User: The target is KdsD, a bacterial arabinose 5-phosphate isomerase.

Its sequence is: MDRSRLQRFFNTPVGELELVTPPLVAPETPVRDAVAAMAEGAQSCVLAVRDGELVGIFTERDVLTKCMGEGFDWSQPLAQVMAPGAPLVIQRSRPIGEAVALMRKHRYRTLPVVDESRRLVGLLRLQELLHYLAEAYPEEVLNIPPRPHQVMETREGG

The starting design is a 63-residue minibinder: SSRDARREFLRVLAEIMSGRAGPADRRALSARARRLYARIRELFSEEAGMDMDEFDRRFFGDQ

Modelled complex:
């Protein structure tokens, strides 16, 4: 129950966390092969890299929203279905609290971590962060003193 | 668990991508995939015990 330990945790650089490495693919990889990589690793996404630099992210939500239509060409390059523009990332030197604020602002559940040269360091997932907090700080995660019930909250967004 | 639901979701996607299902079966698989994804989101919220607004309130301050 030491709030200064929690504050120090959220001030810790994200690069000091044990990050996950989802499957890495080239942006030219066919969509079917990117999804197969997700399935093989039981991962919610793949990261598209070129020469070590992160150029895109492709998620299970992208499959649902972009690939489920009749006649979808699963052989097309992944780059054709990824979100346009540079993916939102956080530098490894930035605090965990900033990462959480970005996830909250954009309603993302994952956030790629890069170094100063935009080389991929890893992927921060909200669920791993919550799991860490629940194990390390169970009263801060499991107790909800301002509420009469400790039941699931309803959310409007996905 | 949300991990188990994700494994099934990805298995259903693999079946869709195989091209072996006929049109009616493909539509059923697509609907199942959407339901599994919704289930994954529900299970994650249950396992975490809070949503992002509550998380922010508990861990980032006084509002």

What is the site like?

Reply: It is mostly helical, with adjoining loops, and mixes nonpolar and charged side chains. All structures and binding effects here are computed, and none is measured. Each variant is compared with the template, meaning the best design so far, beginning with the starting design.

User: What does R41L do to the interaction with the target?

Reply: It is predicted to tighten it. The starting design has no reliable pose, while this variant places Leu41, in binder helix 2, at the edge of target Arg109. Removing a positive charge near another plausibly relieves repulsion. R41L is carried forward.

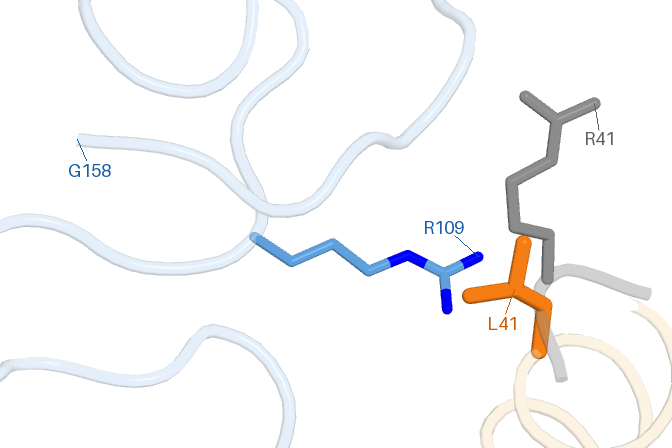
R41L is shown with target Arg109 and Gly158, with the old side chain gray, the new one orange and target residues blue. Dashes in these pictures mark polar contacts in a single prediction; the text follows the consensus of the predictions, so the two can differ.

User: Is L10F bad news for binding?

Reply: No, the prediction is good news. In binder helix 1, Leu10 rests against target Met38 and Ala39. Phenylalanine keeps both and reaches target Val35 and Glu60, suggesting that the larger ring fills this patch better. L10F joins the template.

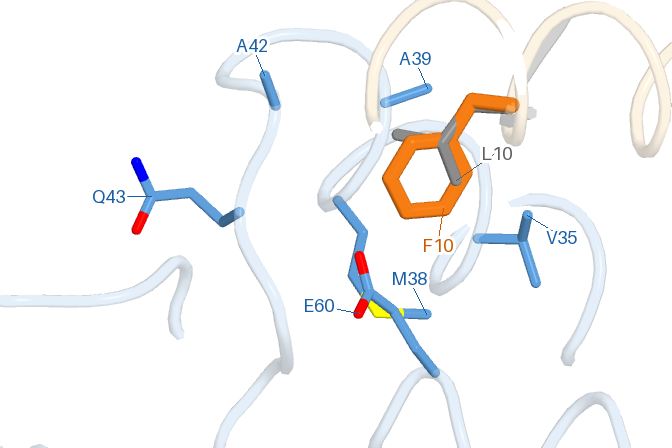
L10F is shown with target Val35, Met38, Ala39 and Glu60.

User: Does M17A improve complementarity at the interface?

Reply: No, modelled binding worsens greatly. Met17, in binder helix 1, lies against target Arg32, Val35 and Trp74. Alanine keeps the backbone hydrogen bond to Arg32 but loses Val35, as does binder Phe10. Neighbours make new contacts, which apparently cannot replace the long side chain.

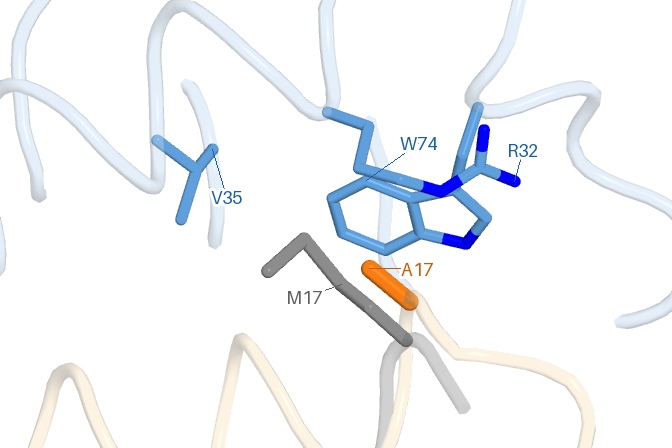
M17A is shown with target Arg32, Val35 and Trp74.

User: How does the variant with R3Y, F10W and G49R fare against the template?

Reply: It is predicted to fare far worse, with no dependable pose. In the template, binder Arg3 and Gly49 only graze the target, while Phe10 is well seated. Tryptophan may be too bulky there, but the three effects cannot be separated.

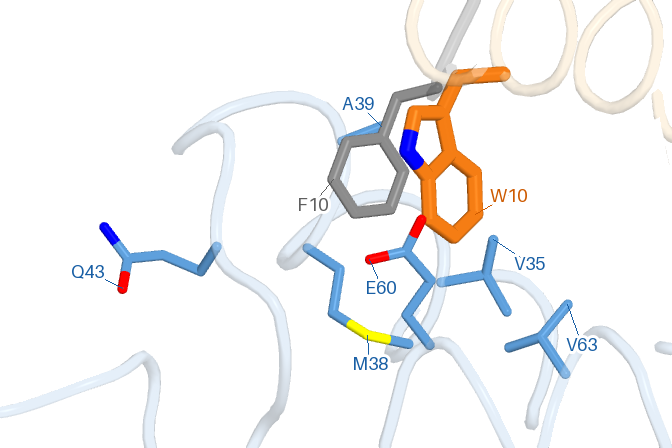
F10W is shown with target Val35, Met38, Ala39 and Glu60.

User: Does G49F bring stronger binding than the template's?

Reply: No, predicted binding is about the same. Gly49, in a binder loop, skims target Ile144, whereas phenylalanine leans on target Pro146. Elsewhere binder Phe55 gains target Phe10 and binder Phe59 loses target Leu133, so the changes may cancel. The template keeps glycine.

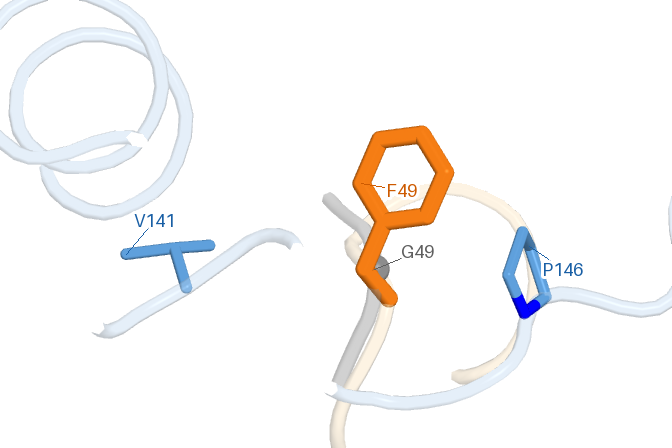
G49F is shown with target Val141 and Pro146.

User: What do F9N, Y37R and E42W together do to the interaction?

Reply: They loosen it greatly in the model, leaving the pose uncertain. Binder Phe9 and Tyr37, from helices 1 and 2, both cover target Glu60 and Leu64 in the template, while binder Glu42 has no consistent partner. Losing both rings, and putting arginine near target Arg61, are plausible causes, though neither is isolated.

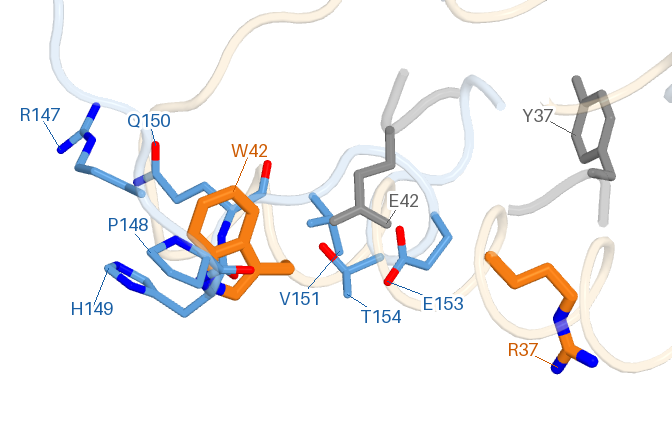
Y37R and E42W are overlaid on the template's pose, with target residues including Arg147, Pro148 and His149.

User: Are F10P, R26E and R58K bad news for binding?

Reply: Yes, very bad news in the prediction, and no trustworthy pose emerges. Proline removes the binder's Phe10 ring and tends to disrupt helices. In the template, binder Arg26 hydrogen-bonds to the backbone of target Met68 and Gly69, a donor role glutamate cannot fill, and binder Arg58 meets target Ile144. Any of the three could contribute.

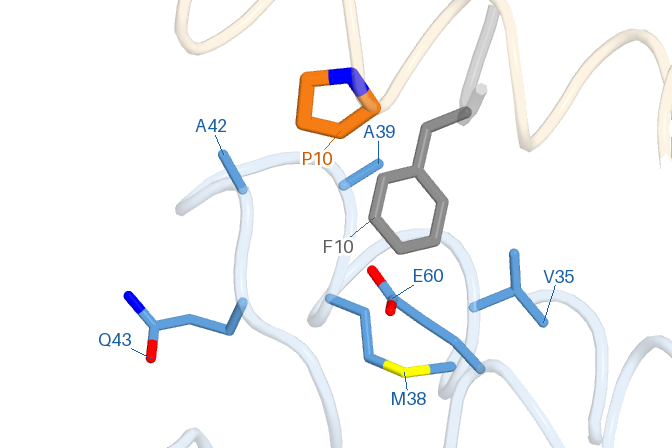
F10P is overlaid on the template's pose, with target Val35, Met38, Ala39 and Glu60.

User: Does S30I improve complementarity?

Reply: Yes, computed binding improves. Ser30, in binder helix 2, hardly reaches target Met68, whereas isoleucine nestles against it, a likely gain in nonpolar packing. The pose also shifts, bringing binder Met50 onto target Leu133 and Ala134 and letting binder Arg58 hydrogen-bond to the backbone of target Tyr137. S30I is kept.

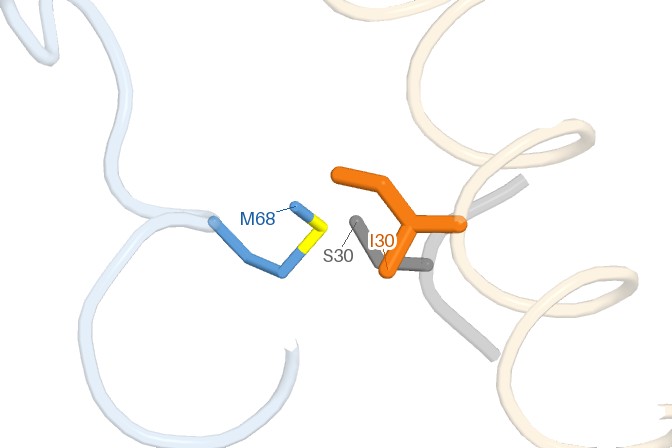
S30I is shown with target Met68.

User: How does the I30L variant compare with the template?

Reply: It is expected to fare far worse. Leucine still touches target Met68, but the pose moves, and binder Arg34 and Arg58 lose their hydrogen bonds to the backbone of target Leu64 and Tyr137. Since the two side chains are isomers, shape appears to matter here beyond hydrophobicity.

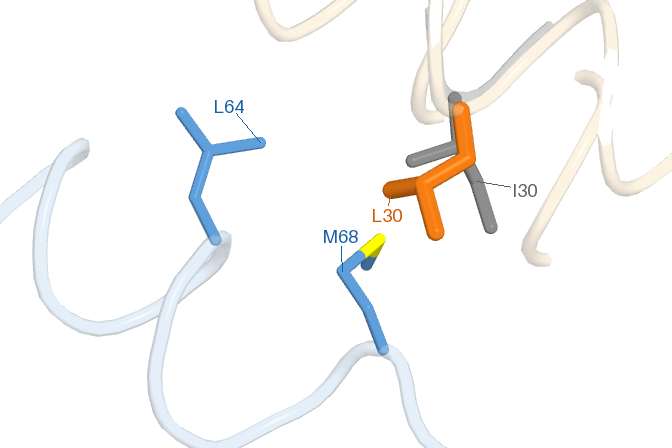
I30L is shown with target Leu64 and Met68.

User: Do I16L, F44I and E47L bring stronger binding?

Reply: No, predicted binding weakens sharply. Binder position 16 still meets target Met68, and position 47 still brushes target His131. In binder helix 2, Phe44 covers target Leu126, Gln127 and Leu130, while isoleucine retains only Gln127. The pose shifts too, and no single substitution can be blamed.

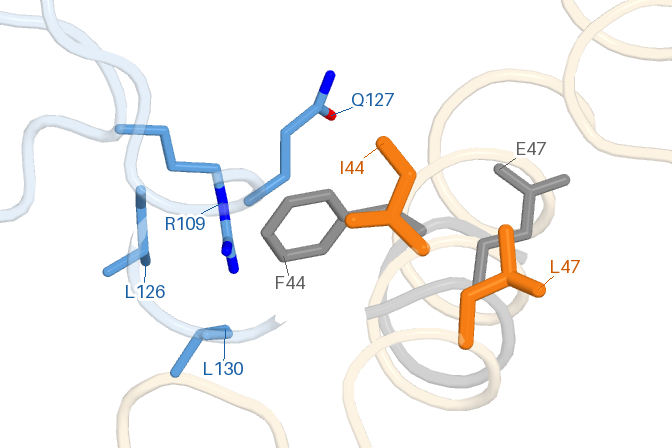
F44I and E47L are shown with target Arg109, Leu126, Gln127 and Leu130.

User: What does E47M alone do to the interaction?

Reply: It loosens the modelled interaction greatly. Glu47, in binder helix 2, only grazes target His131, and methionine finds no stable partner, so local contacts explain little. The cost may come from a shifted pose, in which binder Met50 leaves target Leu133 and Ala134 and binder Arg58 loses its bond to target Tyr137.

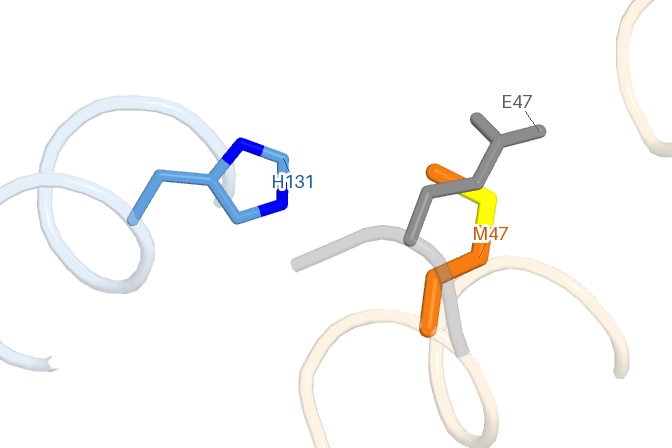
E47M is shown with target His131.

User: Is F10R bad news for binding?

Reply: Yes, predicted binding is worse. Of the target residues under binder Phe10, arginine keeps Ala39 and gives up Val35, Met38 and Glu60, and the pose moves. A flexible, charged side chain seems a poor match for this largely nonpolar patch.

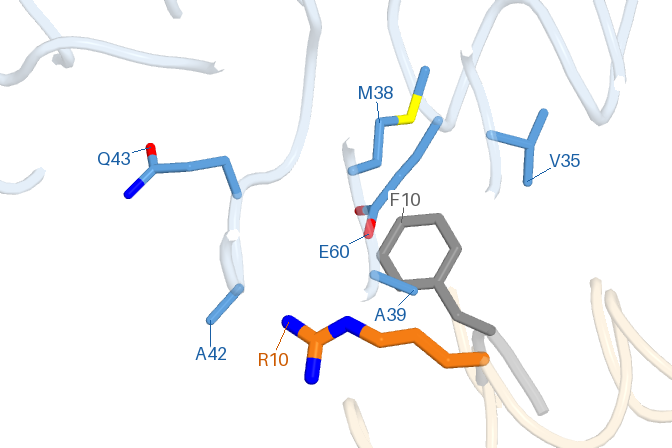
F10R is shown with target Val35, Met38, Ala39 and Glu60.

User: Do A33L, F44E and D62L improve complementarity?

Reply: Yes, modelled binding improves. In binder helix 2, Ala33 scarcely reaches target Leu64, while leucine presses on both Leu64 and Met68. Binder Glu44 keeps target Gln127 but gives up Leu126 and Leu130. In the binder's tail, Leu62 meets target Arg3 and Leu6, where aspartate only skims target Gln150. Added nonpolar packing may explain the gain, but this variant does not divide the credit. All three are carried forward.

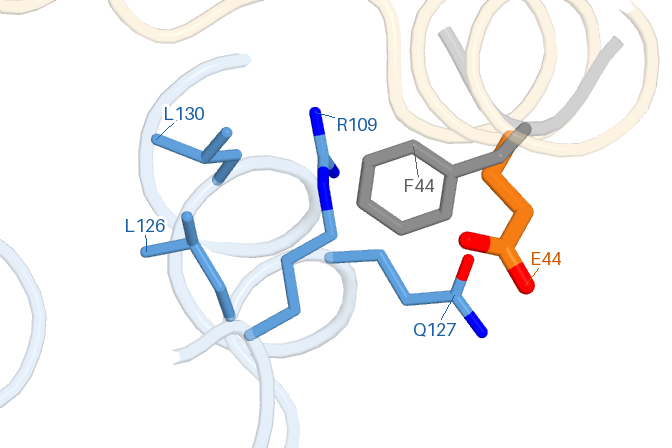
F44E is shown with target Arg109, Leu126, Gln127 and Leu130.

User: How does the L41P variant fare?

Reply: About equally, by prediction. Both residues sit against target Arg109. Binder Tyr37 gains a hydrogen bond to target Arg61, while binder Arg34 loses one to target Leu64. Tolerance of proline within a helix is unusual, and suggests that shedding arginine matters more here than leucine's shape. The template keeps Leu41.

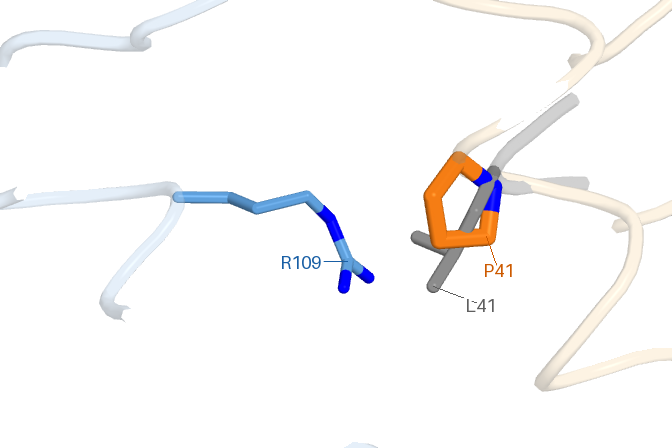
L41P is shown with target Arg109.

User: Does L62Q bring stronger binding?

Reply: No, computed binding roughly matches the template's. Glutamine gives up leucine's contacts with target Arg3 and Leu6 and forms no lasting replacement. That tail packing therefore seems to contribute little, although Leu62 stays.

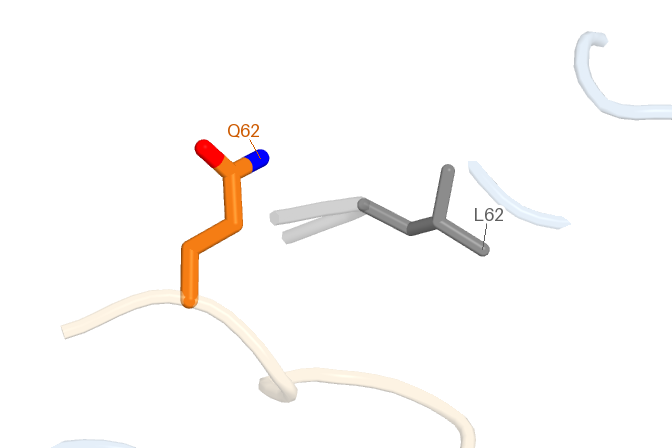
L62Q is shown with the old binder overlaid on the new pose and no target residue near enough to draw.

User: What do F10M, E44Q and D51P do to the interaction?

Reply: They are predicted to loosen it. Binder Met10 keeps target Met38 and Ala39 but trades Val35 for Glu60. Binder Gln44 only brushes target Arg109 and Gln127, where glutamate sits firmly on the latter, and Pro51, in the binder's loop, loses aspartate's faint contact with target Leu130. The pose also shifts, and the individual effects remain unresolved.

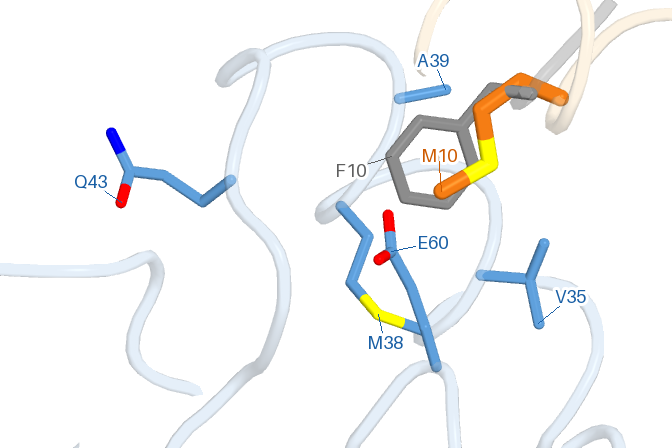
F10M is shown with target Val35, Met38, Ala39 and Glu60.

User: Which design ranks highest overall?

Reply: The one carrying L10F, S30I, A33L, R41L, F44E and D62L. It is predicted to bind far better than the starting design, with a confidently modelled interface.

Its sequence is: SSRDARREFFRVLAEIMSGRAGPADRRALIARLRRLYARILELESEEAGMDMDEFDRRFFGLQ

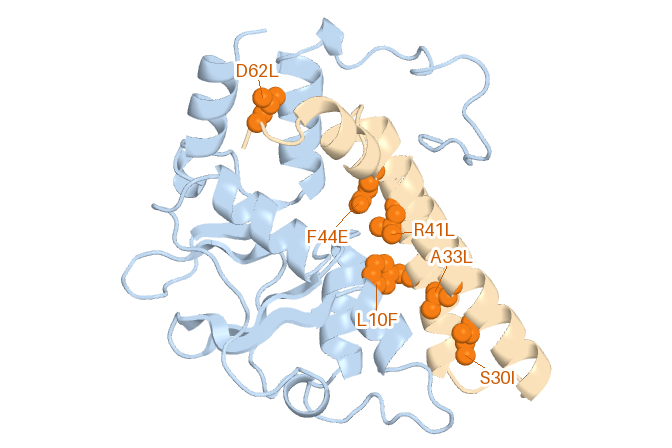
The whole complex is shown with the target pale blue, the binder pale orange and side chains that differ from the start as orange spheres.

User: What does this target want from a binder?

Reply: The predictions favor well-fitted nonpolar side chains on binder helices 1 and 2. These are Phe10 over target Val35, Met38 and Ala39, a long Met17 by target Val35 and Trp74, and the beta-branched Ile30 on target Met68. Binder Phe9, Leu33 and Tyr37 cover target Leu64, though their support comes only from combined substitutions. Beside target Arg109, an uncharged residue at binder position 41 is favored.

Binder Met50, Phe55 and Phe59 extend the modelled interface across target Leu130, Leu133 and Tyr137. Around the nonpolar patches, binder Arg26, Arg34 and Arg58 hydrogen-bond to the target's backbone, and binder Arg6 and Asp56 form salt bridges with target Glu60 and Arg104, respectively.

In the binder, the predictions disfavor arginine at 10 or 41, alanine at 17, leucine at 30 and methionine in place of Glu47. Positions 49 and 62 tolerate the single substitutions tried, so an added contact does not by itself mean better predicted binding.